The nanobody in this run covers a patch of helices and neighbouring loops on a bacterial peptidase M15A C-terminal domain-containing protein, where nonpolar side chains lie among charged ones. All structures and binding outcomes here are computational estimates, and none has been measured.

Target sequence: MDDWEYFTDEELYCPCCDGGEMKAAFMVRLVELRKALDFPFPISSGFRCKQHNANIGGVKNSYHLLGRAVDITLTHDQAYQVVAKAKEFGFFGVGVSQKGQNRFVHLDNRTQSAVTFFSY

Starting nanobody: QVQLVESGGGLVQAGGSLRLSCAASGSISNFFYIGWYRQAPGKERELVAAIVSRSPWIYYADSVKGRFTISRDNAKNTVYLQMNSLKPEDTAVYYCAAIFYGTPDEYWGQGTQVTVSS

Predicted starting complex, target first:
Amino acid sequence: MDDWEYFTDEELYCPCCDGGEMKAAFMVRLVELRKALDFPFPISSGFRCKQHNANIGGVKNSYHLLGRAVDITLTHDQAYQVVAKAKEFGFFGVGVSQKGQNRFVHLDNRTQSAVTFFSY
Amino acid sequence: QVQLVESGGGLVQAGGSLRLSCAASGSISNFFYIGWYRQAPGKERELVAAIVSRSPWIYYADSVKGRFTISRDNAKNTVYLQMNSLKPEDTAVYYCAAIFYGTPDEYWGQGTQVTVSS
Repeated sequence: MDDWEYFTDEELYCPCCDGGEMKAAFMVRLVELRKALDFPFPISSGFRCKQHNANIGGVKNSYHLLGRAVDITLTHDQAYQVVAKAKEFGFFGVGVSQKGQNRFVHLDNRTQSAVTFFSY
Repeated sequence: QVQLVESGGGLVQAGGSLRLSCAASGSISNFFYIGWYRQAPGKERELVAAIVSRSPWIYYADSVKGRFTISRDNAKNTVYLQMNSLKPEDTAVYYCAAIFYGTPDEYWGQGTQVTVSS
């Protein structure tokens, strides 16, 4: 069990099996981004097992399956601030959903030379 | 580009001590995080201890708290892991790794073997 500052196992692990492992290199980046911005990062999704990922319609090769992604419930201004800092902290996968009741930002540390920025 | 070289591993009796060094051969001025990891045979690689460049915070795995100490010497571009009260369960290849701002990449050393006999 990894004890990450600011984040609980409950919010990071798969809700269907209470299992999974977040990668250390990913989590250290997330913790430091959280420190730099100094506001709460409520996690709506961290690690997903294959069954849960399929059940919620996640893509087959989701970084959530690898423990290398989070979805963070963020307001308009906080979502903007996270997006603005994402590349500096090594998050090269950045997704946004800022409509209706389900507002979040997706971050992953995919290995590539340029940021993939996308919307849901 | 930074190259990382670990040293200081070896064979030691339980209760003994070792000091590992991770020497960087390039600039580490923009490093984000430098940490020590270990991997025992048949096990997954685990984070043991780490330092963050912009914070006095030091990170330790629960299994090593109170026994291991990470430190750095900026003049030598070197990070150390002082391992005290060693146990057979600490037997592993120890790796240093660094991550830097502005890239998702991880940089790894080659590893140094630590063997703790009972």

Numbering is sequential along each chain, rather than by an antibody scheme. Each round makes a substitution in the nanobody's best version so far, called the parent, which is replaced only when a variant scores above it.

## Round 1

What does p.Val52Gly do in CDR2? Predicted affinity holds level. Valine rests against target Glu32, while glycine makes no lasting contact, so this touch appears dispensable.

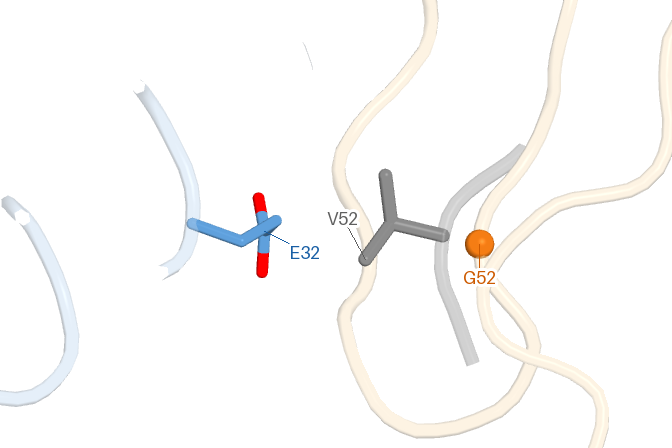
The p.Val52Gly site and target Glu32, with the old side chain gray, the new one orange and target residues blue, as in all close-ups. The close-ups each come from a single predicted structure, whose polar contacts are dashed; the discussion ignores those that don't recur across predictions.

## Round 2

How does p.Phe32Leu fare in CDR1? Predicted affinity rises, and the variant becomes the parent. Leucine keeps phenylalanine's contacts with target Val28, Arg29 and Glu32 but gives up Phe89. The backbone of nanobody Phe100 gains a hydrogen bond to Arg29, so the smaller nonpolar group may let CDR3 settle better.

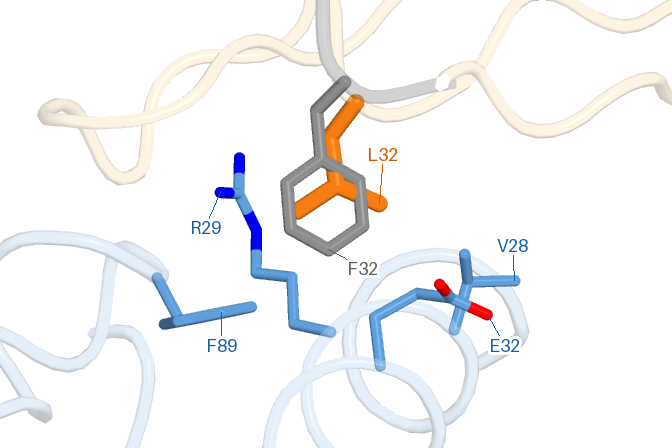
Close-up of p.Phe32Leu with target Val28, Arg29, Glu32 and Phe89.

## Round 3

What follows from p.Pro104Met in CDR3? The variant scores far below the parent. Proline lies against target Phe92, Arg110 and Thr111, its backbone hydrogen-bonded to Arg29. With methionine, no reliable binding arrangement emerges, perhaps because the long side chain fits poorly.

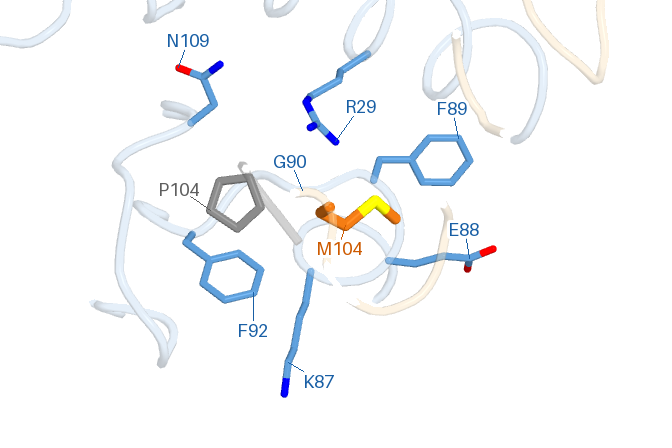
The p.Pro104Met variant laid onto the parent's pose, near target Arg29, Phe92 and Asn109.

## Round 4

Does p.Tyr59Arg in CDR2 matter? The score hardly moves. Tyrosine has no stable contact in this parent, whereas arginine reaches target Asp2, Asp3 and Trp4, forming a salt bridge with Asp2 and a hydrogen bond to the Asp3 backbone. Shedding water from these charges may cancel the benefit.

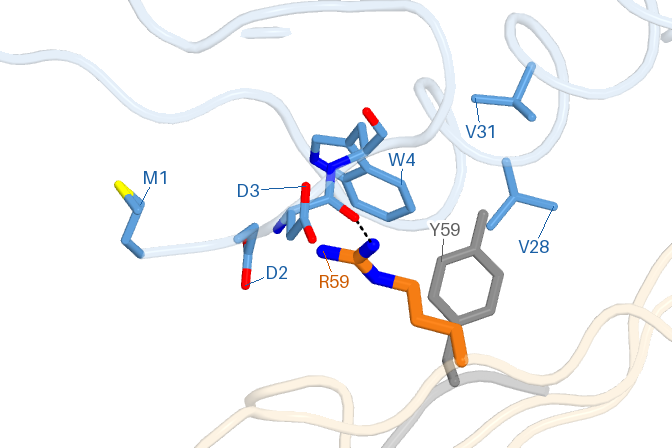
Close-up of p.Tyr59Arg with target Asp2, Asp3 and Trp4.

## Round 5

How does p.Pro104Ala compare in CDR3? It is predicted to bind about as tightly as the parent. Alanine loses target Arg110 and Thr111 but retains Phe92 and the backbone bond to Arg29. A compact side chain seems sufficient, even without proline's ring.

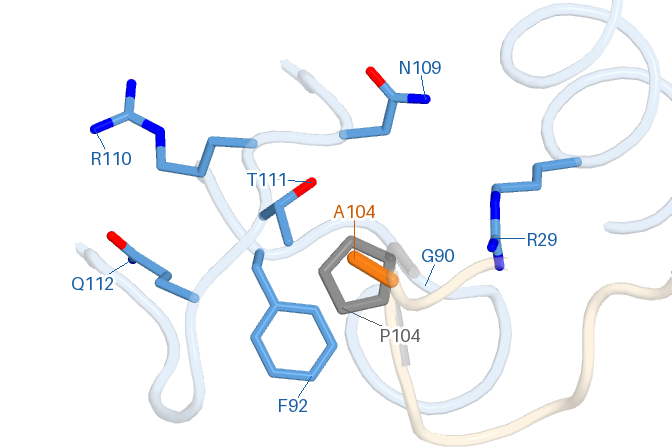
Close-up of p.Pro104Ala with target Arg29, Phe92, Arg110 and Thr111.

## Round 6

What is the effect of p.Tyr101His in CDR3? Predicted affinity falls. Tyrosine spans target Glu88 and Phe89, but the smaller, more polar histidine reaches only Phe89. The lost coverage probably outweighs a new contact between nanobody Ile99 and target Val28.

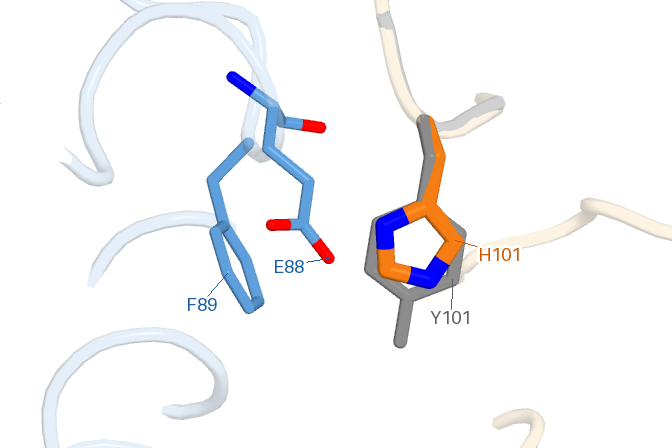
Close-up of p.Tyr101His with target Glu88 and Phe89.

## Round 7

Where does p.Thr103Trp in CDR3 leave the design? It scores level with the parent. Both residues hydrogen-bond to target Arg29 through the backbone, which likely explains why side-chain size matters so little.

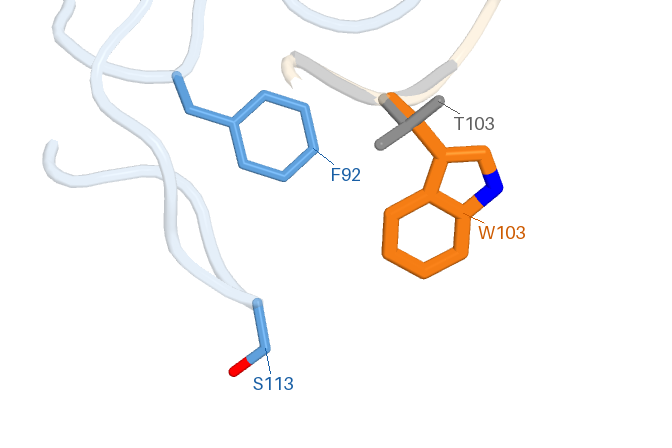
Close-up of p.Thr103Trp with target Phe92 and Ser113.

## Round 8

What happens with p.Leu32Glu in CDR1? The variant is predicted to bind more weakly. Glutamate forms a salt bridge with target Arg29 but abandons leucine's packing on target Val28 and Glu32, and nanobody Phe100 loses its bond to Arg29. Nonpolar packing appears more valuable here than pairing charges.

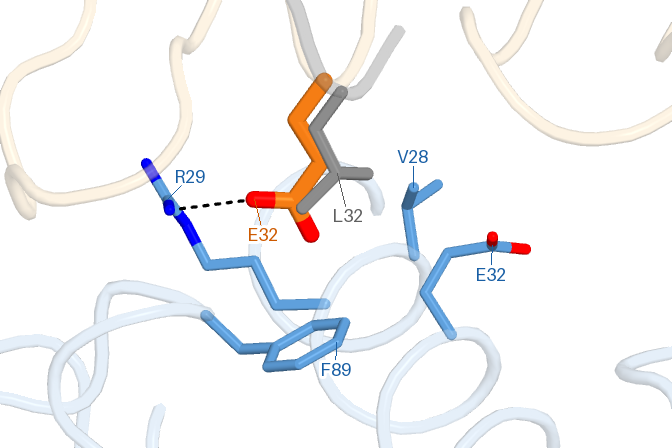
Close-up of p.Leu32Glu with target Val28, Arg29, Glu32 and Phe89.

## Round 9

What does p.Ile58Thr bring to CDR2? The variant scores above the parent and replaces it. Neither residue makes steady contact with the target. Nanobody Ile99 gains target Val28, while nanobody Trp57 leaves target Trp4. The effect is presumably indirect, and these shifts do not clearly explain it.

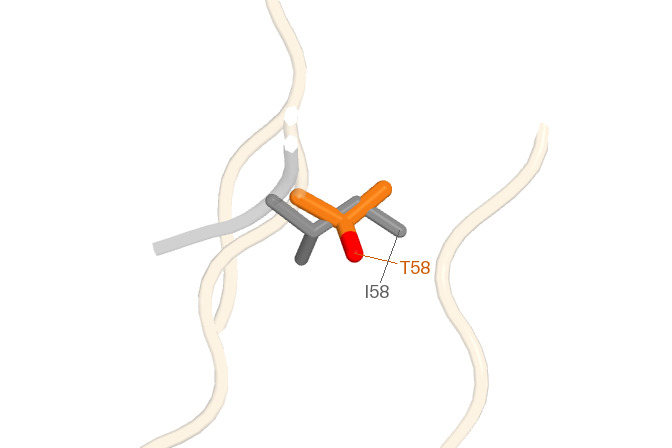
Close-up of p.Ile58Thr, with no target residue near enough to be drawn.

## Round 10

How does p.Glu106Leu perform in CDR3? Predicted affinity falls sharply. Glutamate only grazes target Ala25, and leucine has no persistent contact. Nanobody Ile99 and Pro104 lose target Val28 and Asn109, respectively. Glutamate may support the loop's shape, although the contacts alone do not account for so large a drop.

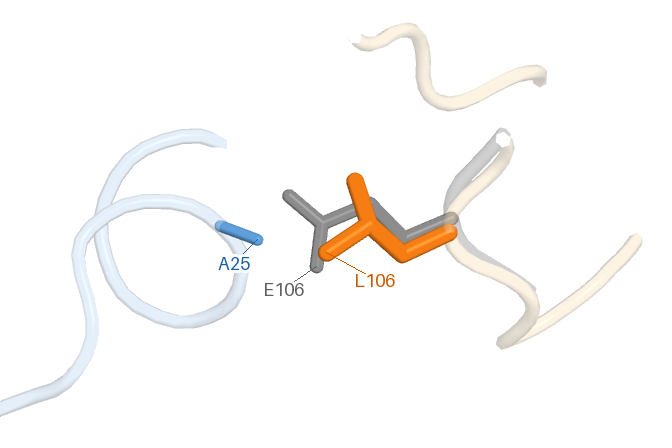
Close-up of p.Glu106Leu with target Ala25.

## Round 11

What comes of p.Arg54Val in CDR2? It scores below the parent. Arginine forms a salt bridge with target Glu88, and the short, uncharged valine offers no replacement contact. That charge pair is the likely loss.

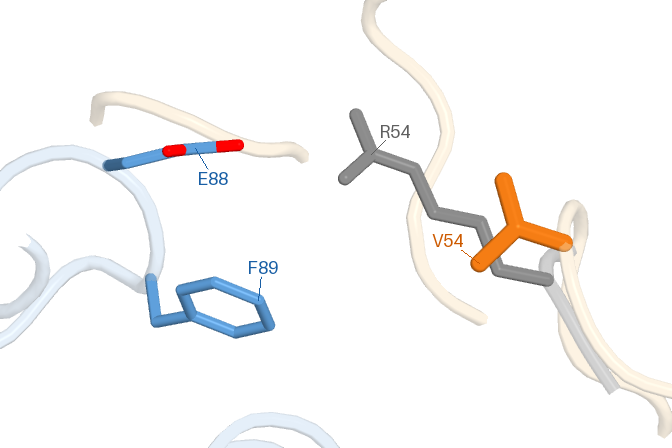
Close-up of p.Arg54Val with target Glu88 and Phe89.

## Round 12

Does p.Trp57Tyr change anything in CDR2? Weaker binding is predicted. Tryptophan leans on target Met1 in this parent, whereas tyrosine merely brushes Lys35. The smaller ring seems to surrender packing without gaining a useful polar partner.

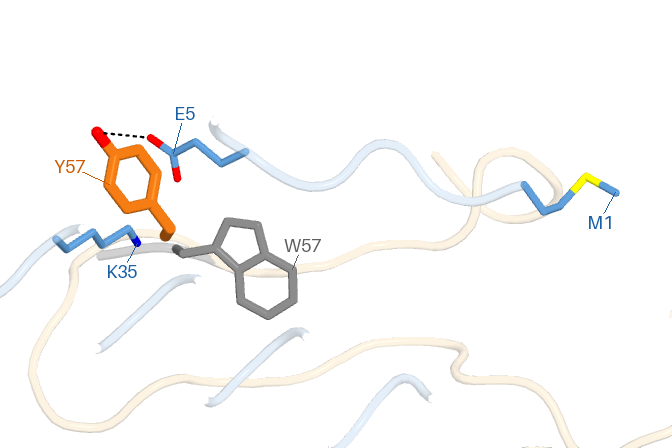
Close-up of p.Trp57Tyr with target Met1, Glu5 and Lys35.

## Round 13

How does p.Tyr33Arg turn out in CDR1? The variant scores far below the parent. Tyrosine covers target Val28, but with arginine the complex cannot be modelled confidently. A charged group is probably a poor partner for this nonpolar spot.

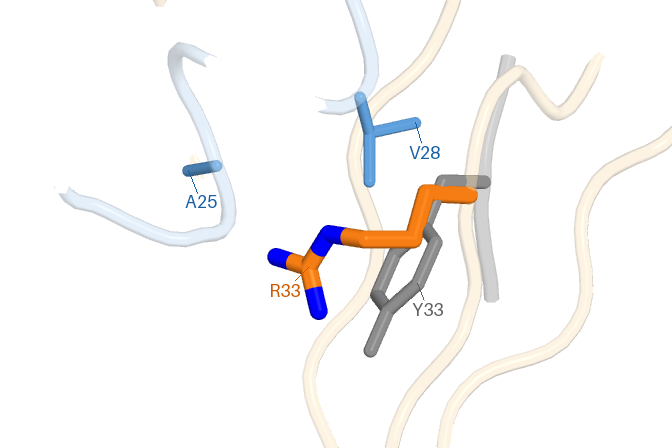
Close-up of p.Tyr33Arg with target Ala25 and Val28.

## Round 14

And p.Tyr33Gln at the same position? Predicted affinity again falls steeply, with no dependable placement of the nanobody. Glutamine is neutral, so charge cannot be the whole explanation. Both substitutions remove the aromatic ring from target Val28.

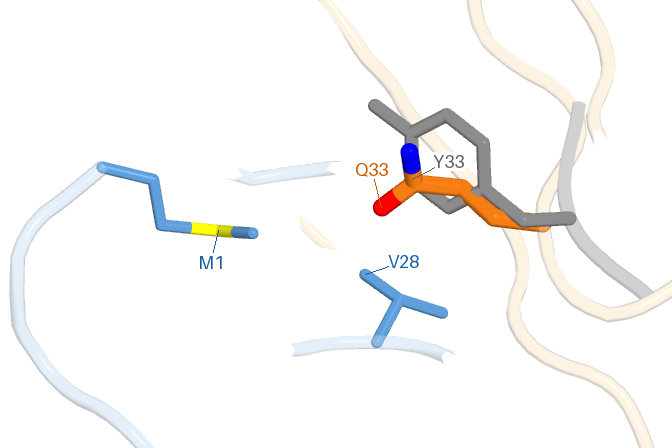
The p.Tyr33Gln variant laid onto the parent's pose, near target Met1 and Val28.

## Round 15

What does p.Ile99Gly do in CDR3? The variant is predicted to bind more tightly and becomes the parent. Isoleucine contacts target Ala25, Val28 and Arg29, while glycine scarcely meets Arg29. However, nanobody Leu32 now reaches target Phe89, framework Leu47 meets target Ala24, and framework Glu44 forms a salt bridge with target Lys23. Nanobody Pro104 loses its backbone bond to Arg29. Removing bulk may let the whole nanobody seat better.

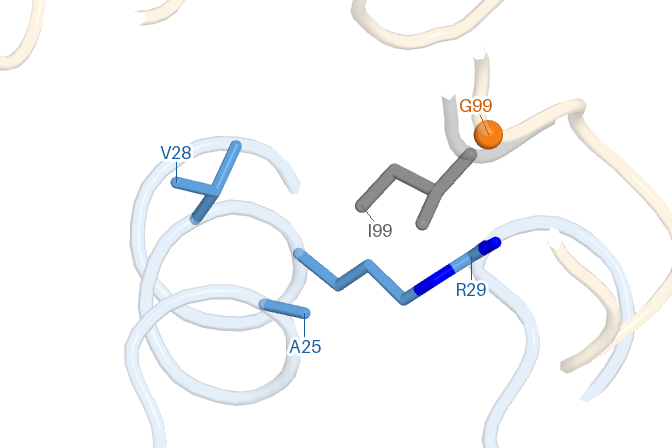
Close-up of p.Ile99Gly with target Ala25, Val28 and Arg29.

## Round 16

How does p.Tyr33Phe fare in CDR1? Predicted affinity is essentially unchanged. Phenylalanine covers target Val28 just as tyrosine does. Together with the arginine and glutamine results, this suggests that the ring matters and the hydroxyl is optional.

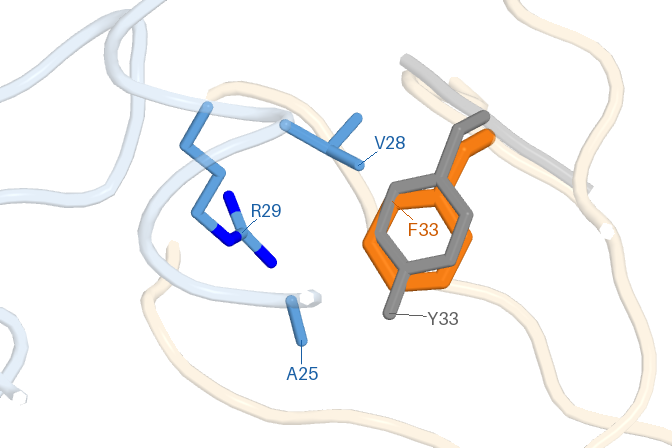
Close-up of p.Tyr33Phe with target Ala25, Val28 and Arg29.

## Round 17

What results from p.Ser55Thr in CDR2? The variant scores about even with the parent. Threonine preserves serine's hydrogen bond to target Lys35, packs against that lysine and adds a bond to target Glu32. The shared hydroxyl may already supply what this position can offer.

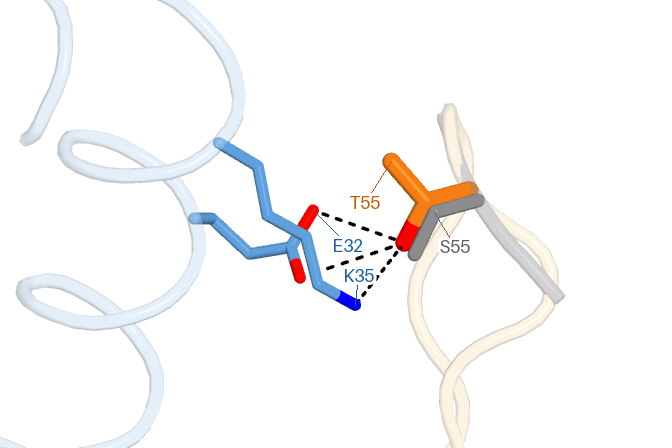
Close-up of p.Ser55Thr with target Glu32 and Lys35.

## Round 18

What about p.Trp57Asn in CDR2? Predicted affinity stays about the same. Tryptophan now lies across target Trp4, Glu5, Val28, Val31 and Lys35. Asparagine keeps Lys35 and hydrogen-bonds to it and to target Glu32, while nanobody Tyr59 gains target Val28, Val31 and a bond to Glu32. Meanwhile, nanobody Leu32, Arg54 and Ser55 lose their links to target Arg29, Glu88 and Lys35, respectively. Gains and losses apparently balance, a compensation not seen with tyrosine in the earlier parent.

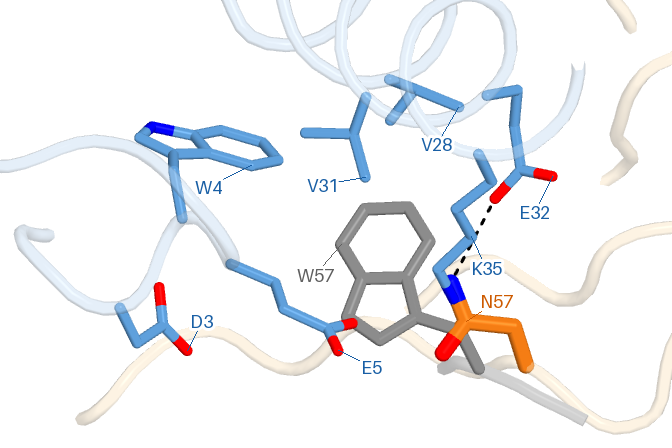
Close-up of p.Trp57Asn with target Trp4, Val28, Val31, Glu32 and Lys35.

## Round 19

How does p.Pro104Trp compare in CDR3? It is predicted to bind more weakly. Tryptophan keeps target Phe92 and Thr111 and trades Arg110 for Gln112, hydrogen-bonding to the latter's backbone. Nanobody Asp105 loses its backbone bond to target Arg29. As with methionine, extra bulk may displace the loop.

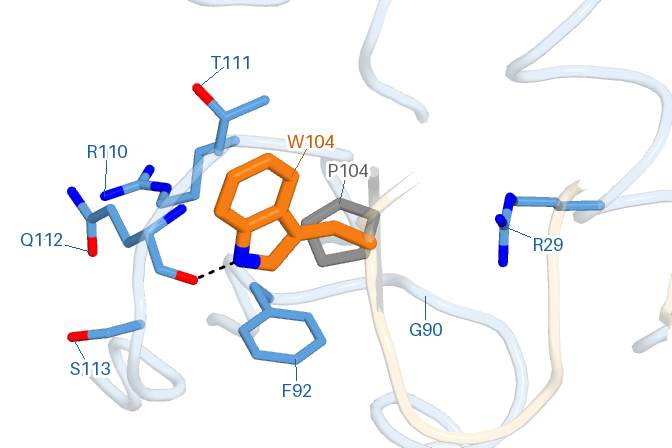
Close-up of p.Pro104Trp with target Arg29, Phe92, Arg110, Thr111 and Gln112.

## What the predictions favor

The best design comes from round 15 and carries p.Phe32Leu, p.Ile58Thr and p.Ile99Gly. It scores far above the starting nanobody, and its interface is modelled with confidence.

Final nanobody: QVQLVESGGGLVQAGGSLRLSCAASGSISNFLYIGWYRQAPGKERELVAAIVSRSPWTYYADSVKGRFTISRDNAKNTVYLQMNSLKPEDTAVYYCAAGFYGTPDEYWGQGTQVTVSS

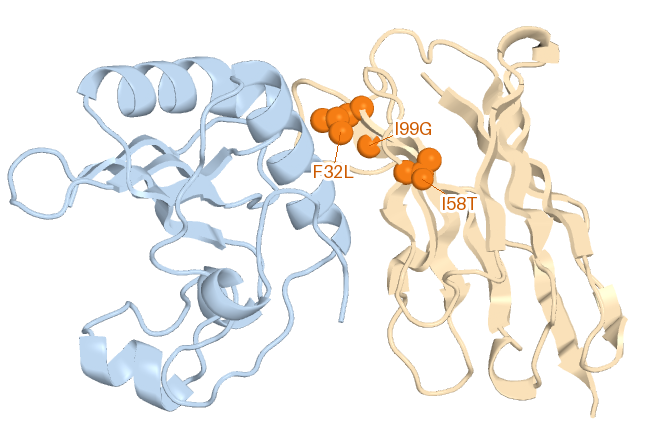
The final complex, with the target pale blue, the nanobody pale orange and side chains that differ from the start as orange spheres.

The predictions favor nonpolar packing on the target's helices: an aromatic ring at nanobody position 33 over target Val28, and leucine at position 32 beside target Arg29, Glu32 and Phe89. Target Arg29 also holds the CDR3 backbone through nanobody Phe100, Thr103 and Asp105. That loop does best with glycine at 99, tyrosine at 101 across target Glu88 and Phe89, proline or alanine at 104 against target Phe92, and glutamate retained at 106.

In CDR2, the predictions favor arginine at 54 opposite target Glu88, threonine at 58, and tryptophan or asparagine at 57 near target Lys35. Nanobody positions 52, 55, 59 and 103 tolerate the substitutions tried. The changes to avoid are a polar, nonaromatic side chain at 33, an acid at 32, bulk at 104 and leucine at 106, along with histidine at 101, valine at 54 and tyrosine at 57.